Design review: an antibody Fv against a bacterial ribonuclease P protein

The target is the ribonuclease P protein component from Ilumatobacteraceae.

Target sequence: MIWRIRERDAFARLAREGSRIRTSSLWCTYLPDPGAEPPRLAFAIGRAVGPAVTRNRVRRRLRALLSTGVEPPPGWYLIGARPGVTELTFDQLRVELIALLAKIPSNSRTR
Starting antibody Fv, VH and VL, each chain numbered sequentially: VH: QVQLQESGPGLVEPSGTLSLTCAVSGGSISDIARYTWVRQTPGTGLEWIGEIVDSGTTYYNPSLKSRVTISVDKSKNQFSLKLSSVIAADTAAYYCARLVIGDPPGEYWGQGTLVTVSS VL: DIQMTQSPSSLSASVGDRVSITCRASQNIDNKLNWYQQKPGKAPKLLINAASNLESGVPSRVSGSGSGTDFTLTISSLQSEDFATYYCQQTTGGTTTFGQGTKVEIK

Predicted structure:
């Protein structure tokens, strides 16, 4: 289960304290937080990816994957994509998202 | 491509105010970002001065906090540093930096500017 | 305030060498450590965020490891463009501090 980021100061905290990870077509800025259960997410799909219809399709595909068992640990997540993401099949996108989230340390509970 | 450029006087008299501006080009200051000032003194390493985040909240190095002000002017796409009551030890190269968490994410630095405190 | 201690202060190496630089924090900072490279007359360049995450455009011969208080930057096969000064930076909340730097020089 994942939730939308609704807190305005969350983006400031991500900018100040967030860690950055990437794959060839995806990137993520994240901040671990045991109190952010379920995980809170936002998407940053810029105009370089394509027109609004294309960007919304990318968001829908990522939401579908994140809601069906590709879920990050508790925390705050800003997930974005590079233009090449539009060339991926759904299964290729799943593989990239799993590889992206695997870079998040599972034992970052000591703060 | 986002670029940062420092500007301001290269020479400041003792007890005066060091005042620098960082102009941001190729992006908007309204992007979600962190705006940072760092200095490097001759013969020493890097020293964080402080930063301002998009909420307007400032964070300062405790050793400089009483003398430092960082601000953003969104209409000019600029952020600024003021350091008051300067002494010879404030002679340094001053860098501005911006971490963007929008699209694409990245950390961008100005080329630096030398400020000398001398009578 | 968190002290960051780098070692060594300088080292001499040849192209092709494996080099390691360590950074020790005075208290637990989890993985909240960055590594920077700086060449003379240039701004610092961020290489690694959160102890081990390579920034875009950083060659794979550069790696970071560690957590807690002890961190290592490793260059597996030194190239001519790697001769520079390297800094660690802690990024835990409140304030941030840099290590004193490690100069990597050509032998």

Every structure and every binding outcome below was computed from models, not measured, so each should be read as a prediction.

1. The first mutant combined three substitutions, VH I32T, VH R34E and VL L54F. In the starting design, VH I32 lay against target F11, VH R34 lay against target A15, and VL L54 made only slight contact with target R22. The triple mutant looked like a much worse binder than the running best, by prediction, and the starting design stood. No trustworthy pose came out of the modeling, so the loss cannot be traced to particular contacts. One likely contributor is I32T, which put a smaller, more polar side chain where an apolar one had faced a phenylalanine.

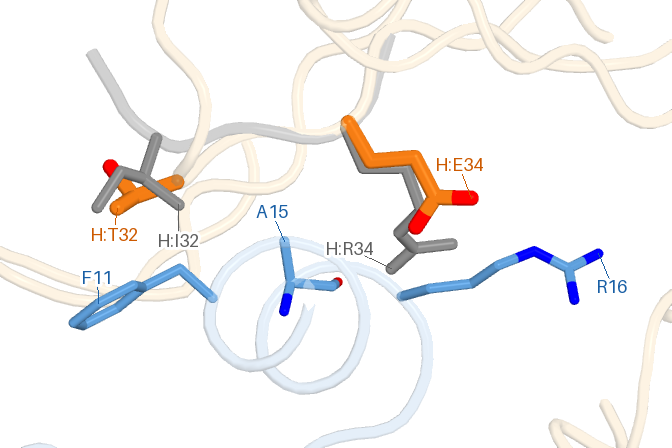
VH I32T and R34E laid onto the earlier design's pose, with the old side chains in gray, the new ones in orange and target residues F11, A15 and R16 in blue. The close-ups each come from a single predicted structure, whose polar contacts are dashed; the discussion ignores those that don't recur across predictions.

2. The next mutant carried one substitution, VH P105L, in the third heavy-chain loop. P105 had rested against target W27. The P105L variant was a drop, predicted to bind the target far worse, and it was not carried forward. The new leucine still lay against W27, so the contacts do not explain the size of the loss. Keeping the same neighbor was evidently not enough to preserve predicted binding.

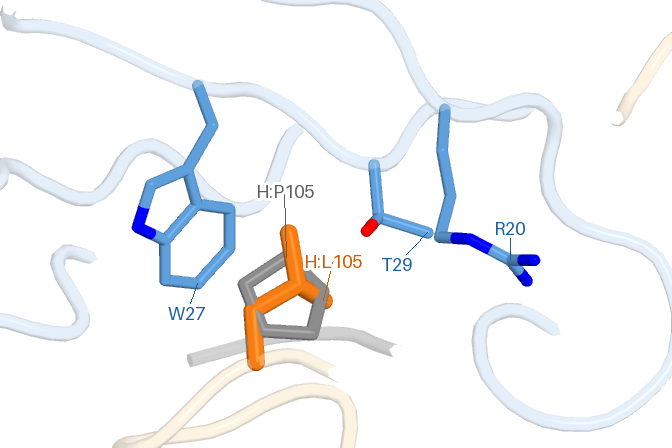
VH P105L, with target residues R20, W27 and T29.

3. Three substitutions came together here: VH G102F, VH D103E and VL T92S. G102 had only brushed target W27, D103 had sat against target G46, and VL T92 had no lasting contact with the target. With these changes made, recognition of the target was predicted to improve, and all three became part of the running best. F102 now lay against target F11, A44 and L78, while E103 made only slight contact with W27 and S92 still touched nothing steadily. Elsewhere, VL N53 gained packing against target R20, and VH R34 lost its packing against A15. The large aromatic ring probably suited this mostly apolar patch, though the three substitutions were not separated.

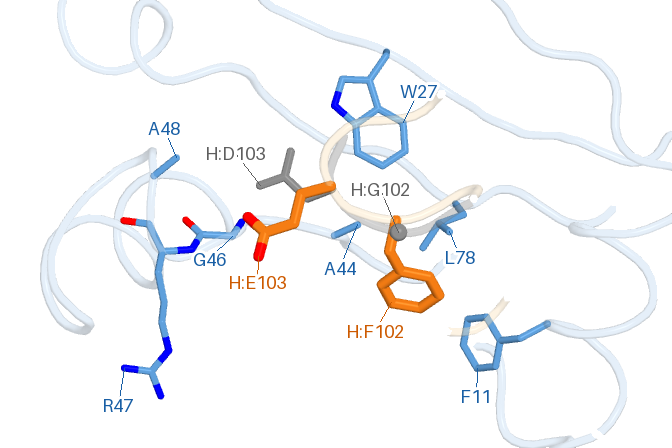
VH G102F and D103E, with target residues including F11, W27, A44, G46 and L78.

4. VH S55G was then tried alone. S55 sits in the second heavy-chain loop and had no lasting contact with the target. Modeling suggested that, upon S55G, the binder retained its affinity for the target, at about the same level, and the substitution was not adopted. G55 made no lasting contact either, which fits a neutral result.

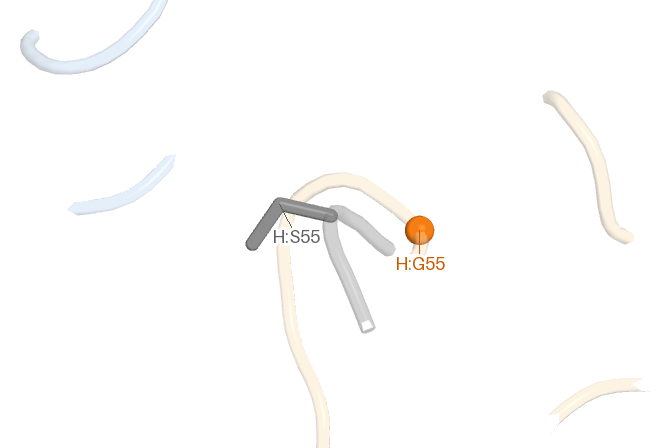
VH S55G, with no target residue close enough to be drawn.

5. Two neighbors in the third heavy-chain loop changed together, VH F102Y and VH E103Y. F102 had lain against target F11, A44 and L78, and E103 had made slight contact with W27. The pair was predicted to render the binder less potent than the running best, which stayed as it was. Y102 kept all three of its predecessor's neighbors, Y103 settled against target A44, I45 and G46, and VH P104 gained packing against W27. More contact therefore did not mean better predicted binding. The added hydroxyl of Y102 may have been unwelcome beside apolar side chains, but the two substitutions cannot be told apart.

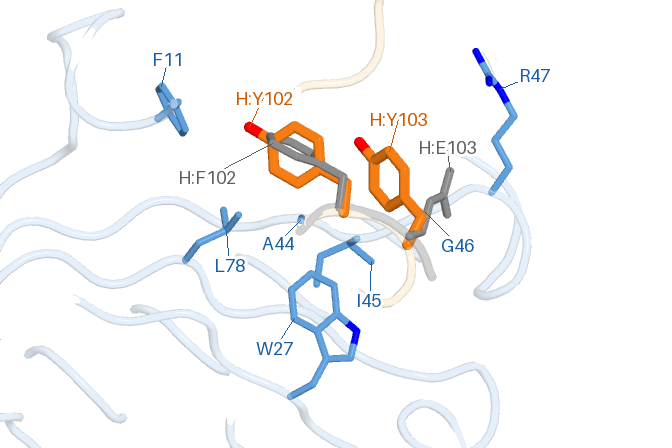
VH F102Y and E103Y, with target residues including F11, W27, A44, I45, G46 and L78.

6. VH S55G returned, this time with VL T96S in the third light-chain loop. Neither S55 nor T96 had a lasting contact with the target. The double mutant looked like a better binder than the running best, by prediction, and both substitutions were carried forward. The new residues made no lasting contact either, so the contacts do not explain the gain. Because S55G alone had been predicted neutral in this same background, the improvement probably depended on T96S, either by itself or in combination.

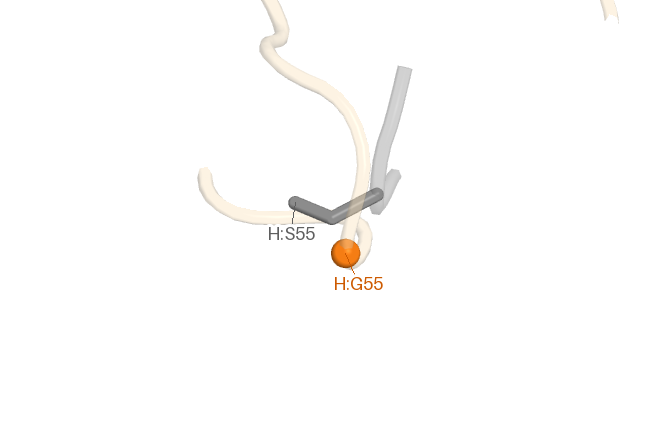
VH S55G, again with no target residue close enough to be drawn.

7. The next mutant paired VH L99Y with VH I101T. L99 had packed against target R20, and I101 had been buried against target L14, A15 and L78. The pair was a drop, predicted to bind the target far worse, and the running best stood. The model gave no reliable pose, so the new contacts are unknown. Threonine is smaller and more polar than isoleucine, and probably filled the apolar site at 101 less well, but L99Y may have contributed too.

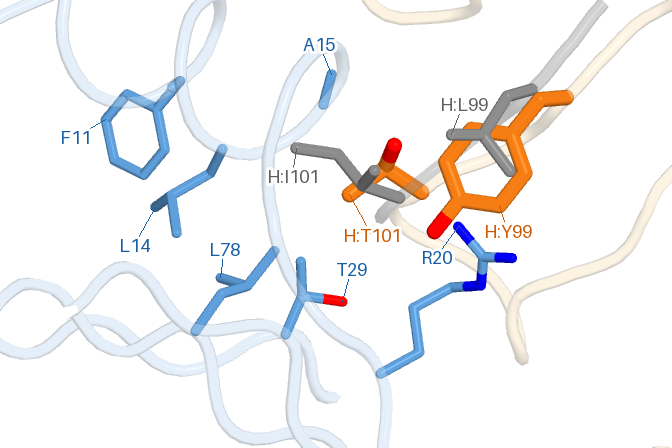
VH L99Y and I101T, with target residues including L14, A15, R20 and L78.

8. VL S56P was a single substitution in the second light-chain loop, where S56 had lightly touched target R22 and R82. With S56P made, recognition of the target was predicted to deteriorate, and serine was kept. P56 retained only the slight contact with R22. Losing a small polar side chain next to two arginines may be part of the reason.

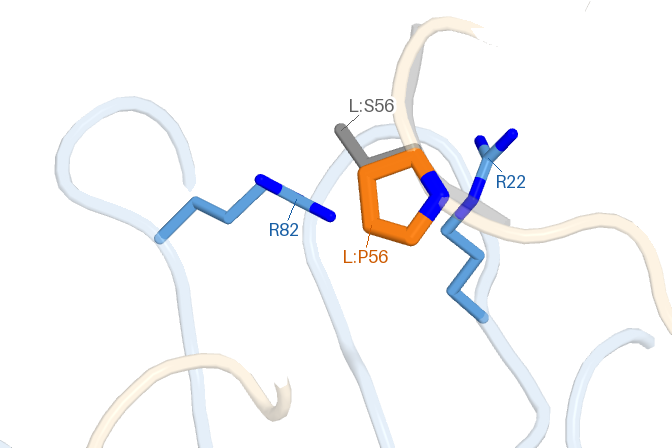
VL S56P, with target residues R22 and R82.

9. Three substitutions were made at once: VH A33Y, VH E103D and VL E55Q. A33 had grazed target A15, and E103 had grazed target W27. VL E55 had done more, forming a salt bridge with target R20 while its backbone hydrogen-bonded to R22. Modeling suggested that the triple mutant lost a great deal of affinity for the target, and none of the changes was kept. No dependable pose was obtained. Glutamine carries no charge and cannot form the salt bridge with R20, which is a likely contributor, though the other two changes cannot be excluded.

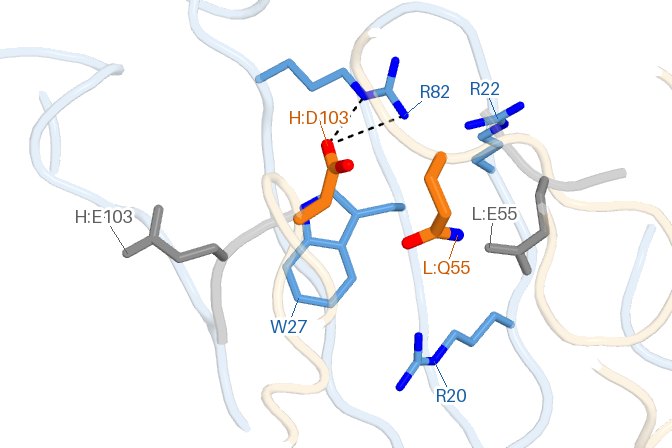
VH E103D and VL E55Q, with target residues R20, R22, W27 and R82.

10. VH Y59D was combined with VL A50T. Y59 had packed against target R16, and A50 had only skimmed target S19. The pair was predicted to make the binder less potent than the running best, and it was set aside. T50 gained a hydrogen bond and packing with S19, and VL K32 gained a salt bridge with target E17. Against that, D59 made only slight contact with R16, VH E51 lost its salt bridge with R16, VL N53 lost its hydrogen bond to the backbone of R20, and the VL E55 backbone lost its bond to R22. The smaller aspartate probably covered R16 less well than tyrosine had, whatever its charge offered.

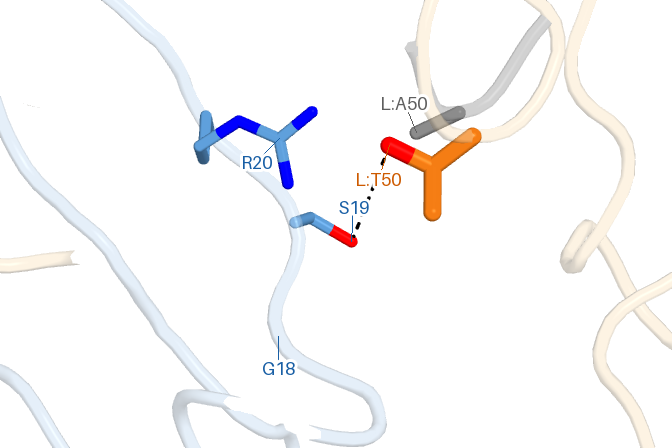
VL A50T, with target residues G18, S19 and R20.

11. This mutant joined VH V53I, VH F102Q and VH P105G. V53 had packed against target A12 and R16, F102 against F11 and L78, and P105 against R20 and W27. The triple mutant looked like a much worse binder than the running best, by prediction, and was dropped. I53 held the same neighbors as valine, but Q102 had only slight contacts with W27, A44 and L78, and G105 had no lasting contact at all. Packing by VH E51 on R16 and by VL N53 on R20 was also lost. Replacing an apolar ring with a polar chain at 102, and removing the side chain at 105, probably both hurt, in shares that cannot be assigned.

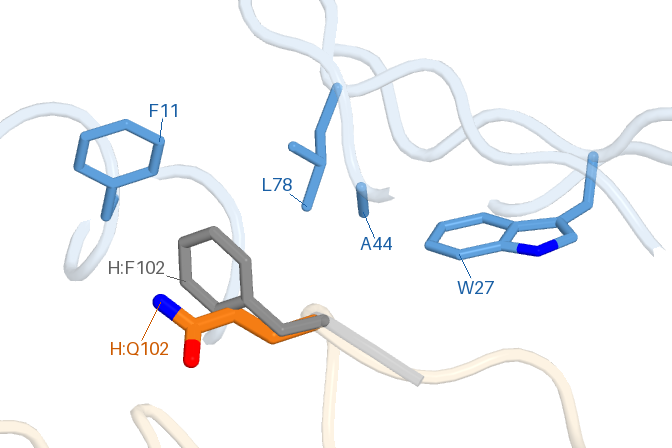
VH F102Q, with target residues F11, W27, A44 and L78.

12. VH E51Y was tested alone. E51 had both packed against target R16 and formed a salt bridge with it. The E51Y variant was a drop, predicted to bind the target far worse, so glutamate stayed. Y51 still packed against R16, but the salt bridge was gone, as were the backbone hydrogen bonds from VL E55 to R22 and from VL G94 to R16. The likely reason is charge: a neutral ring cannot replace an acid facing an arginine.

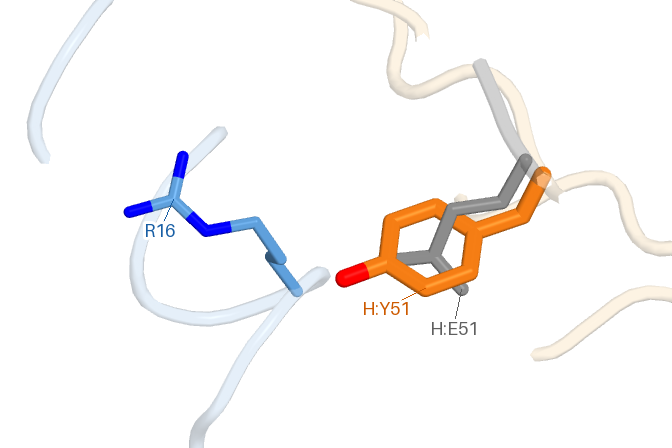
VH E51Y, with target residue R16.

13. VH P105L came back, now with VL A50L. P105 had packed against target R20 and W27, and A50 had only skimmed target S19. With both made, recognition of the target was predicted to deteriorate badly, and neither was kept. There was no reliable pose to read. The result agrees with the earlier single P105L mutant, while the effect of A50L remains unresolved.

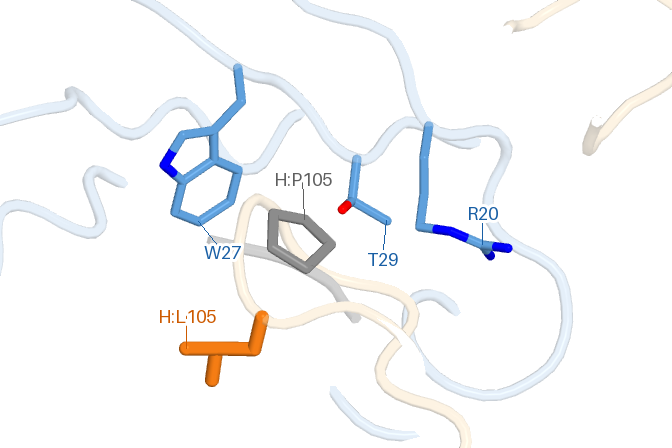
VH P105L laid onto the earlier design's pose, with target residues R20, W27 and T29.

14. The next three substitutions were VH Y59I, VH F102Y and VL L54G. Y59 had packed against target R16, F102 against F11 and L78, and the backbone of VL L54 had hydrogen-bonded to R22. Modeling suggested that the triple mutant lost much of its affinity for the target, and the running best stood. G54 kept the backbone bond, but I59 only grazed R16, and Y102 only grazed W27 and A44. The VH E51 packing and salt bridge with R16 disappeared, as did the VL G94 backbone bond to R16, while VL K32 gained a hydrogen bond to the backbone of E17. Weaker cover over R16 and the apolar patch probably mattered, but the changes were not isolated.

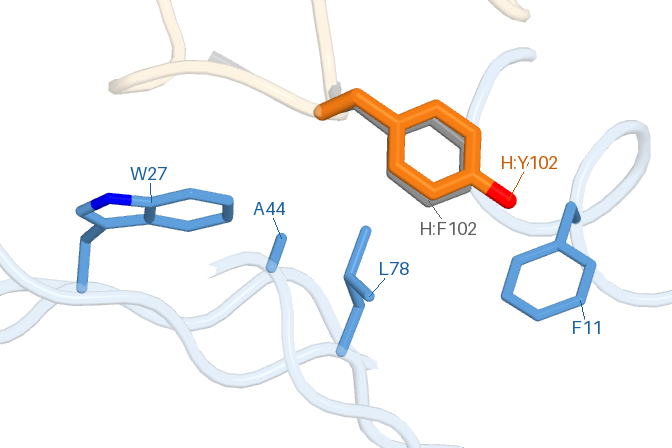
VH F102Y, with target residues F11, W27, A44 and L78.

15. VL N49Y was a single substitution at a framework position. The N49 side chain had hydrogen-bonded to the backbone of target R20 and packed against that residue. The change was predicted to render the binder far less potent than the running best, and asparagine was retained. No dependable pose emerged. Tyrosine is much larger, and probably could not take asparagine's place against R20.

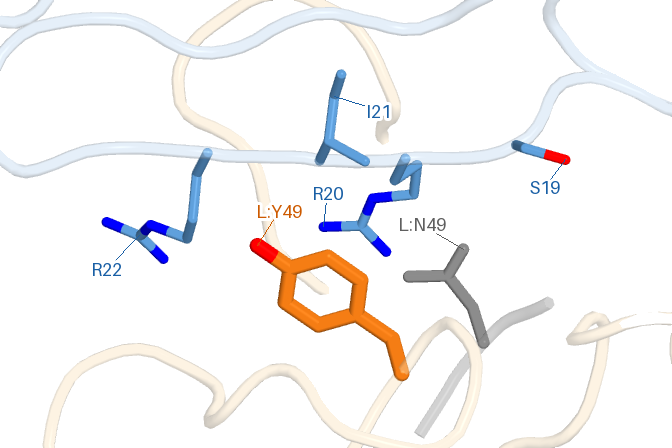
VL N49Y, with target residues S19, R20, I21 and R22.

16. VH Y35D was also tested alone, in the first heavy-chain loop. Y35 had no lasting contact with the target. The Y35D variant looked like a better binder than the running best, by prediction, and aspartate was carried forward. D35 made no lasting contact either, and the model even lost the packing of VH E51 on R16 and the VL E55 backbone bond to R22. The contacts therefore do not explain the gain. An added negative charge might suit an arginine-rich surface, but that is only a guess.

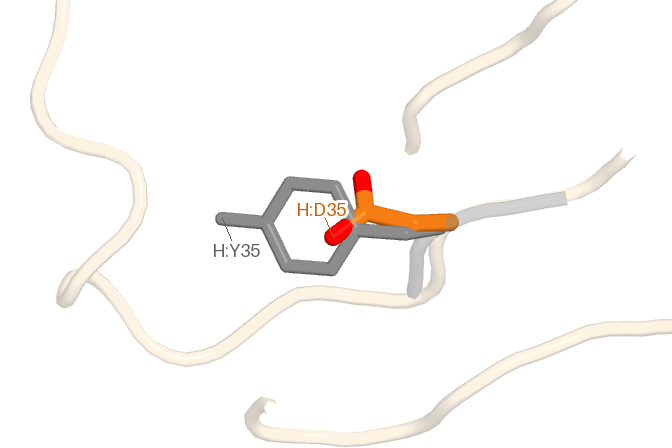
VH Y35D, with no target residue close enough to be drawn.

17. The last mutant combined VH I32W, VH R34Y and VH P105L. I32 had packed against target R8 and F11. The R34 side chain had hydrogen-bonded to the backbone of R16, although its like charge lay close to R20. P105 had packed against R20 and W27. The triple mutant was a drop, predicted to bind the target far worse, and the running best stood. No reliable pose was available. P105L had been predicted harmful by itself in the starting design, so it probably contributed, and the other two effects remain open.

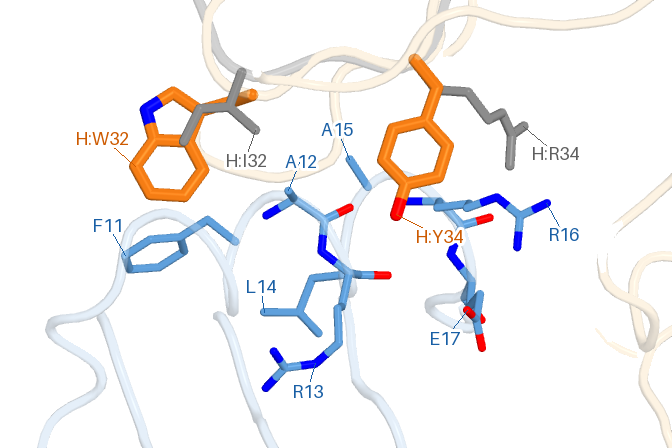
VH I32W and R34Y laid onto the earlier design's pose, with target residues including F11, A12, A15 and R16.

The overall best was therefore the mutant from paragraph 16, carrying VH Y35D, S55G, G102F and D103E with VL T92S and T96S. It was predicted to bind far better than the starting design.

Final design, VH and VL: VH: QVQLQESGPGLVEPSGTLSLTCAVSGGSISDIARDTWVRQTPGTGLEWIGEIVDGGTTYYNPSLKSRVTISVDKSKNQFSLKLSSVIAADTAAYYCARLVIFEPPGEYWGQGTLVTVSS VL: DIQMTQSPSSLSASVGDRVSITCRASQNIDNKLNWYQQKPGKAPKLLINAASNLESGVPSRVSGSGSGTDFTLTISSLQSEDFATYYCQQTSGGTSTFGQGTKVEIK

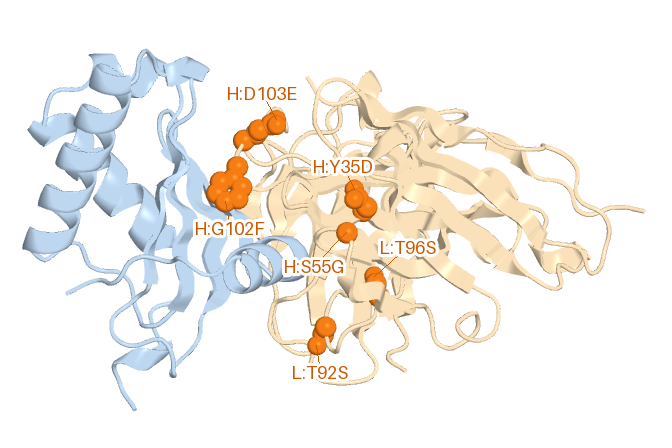
The whole final complex, with the target in pale blue, the binder in pale orange and the side chains that differ from the start as orange spheres.

What this target wants from a binder

The predictions favor acids facing the target's arginines. VH E51 paired with R16, and its single replacement by tyrosine was costly. VL E55 paired with R20, and its neutral replacement appeared only in a failed triple mutant, so that lesson is less certain. VH D54 paired with R8 in the final model but was never varied.

They also favor apolar bulk in the third heavy-chain loop. I101 filled the site formed by F11, L14, A15 and L78, and F102 lay against F11 and L78. Tyrosine and glutamine at 102 were both in mutants predicted to be worse, always alongside other changes, so phenylalanine is the safer choice rather than a proven need. Proline at 105 is the firmer lesson: leucine was predicted far worse when tested alone, and every other mutant that changed this position also fell far behind.

Around the edges, the predictions favor keeping tyrosine at VH 59 to cover R16, asparagine at VL 49 against R20, and serine at VL 56. Isoleucine at VH 32 and arginine at VH 34 also look worth keeping, though both were only ever changed together.

What to avoid is trading an acid for a neutral side chain opposite an arginine, placing polar groups against the apolar patch, and judging a mutant by its number of contacts. Some added contacts came with worse predictions, and two gains, at VH Y35D and in the pair containing VL T96S, came from positions that did not steadily touch the target.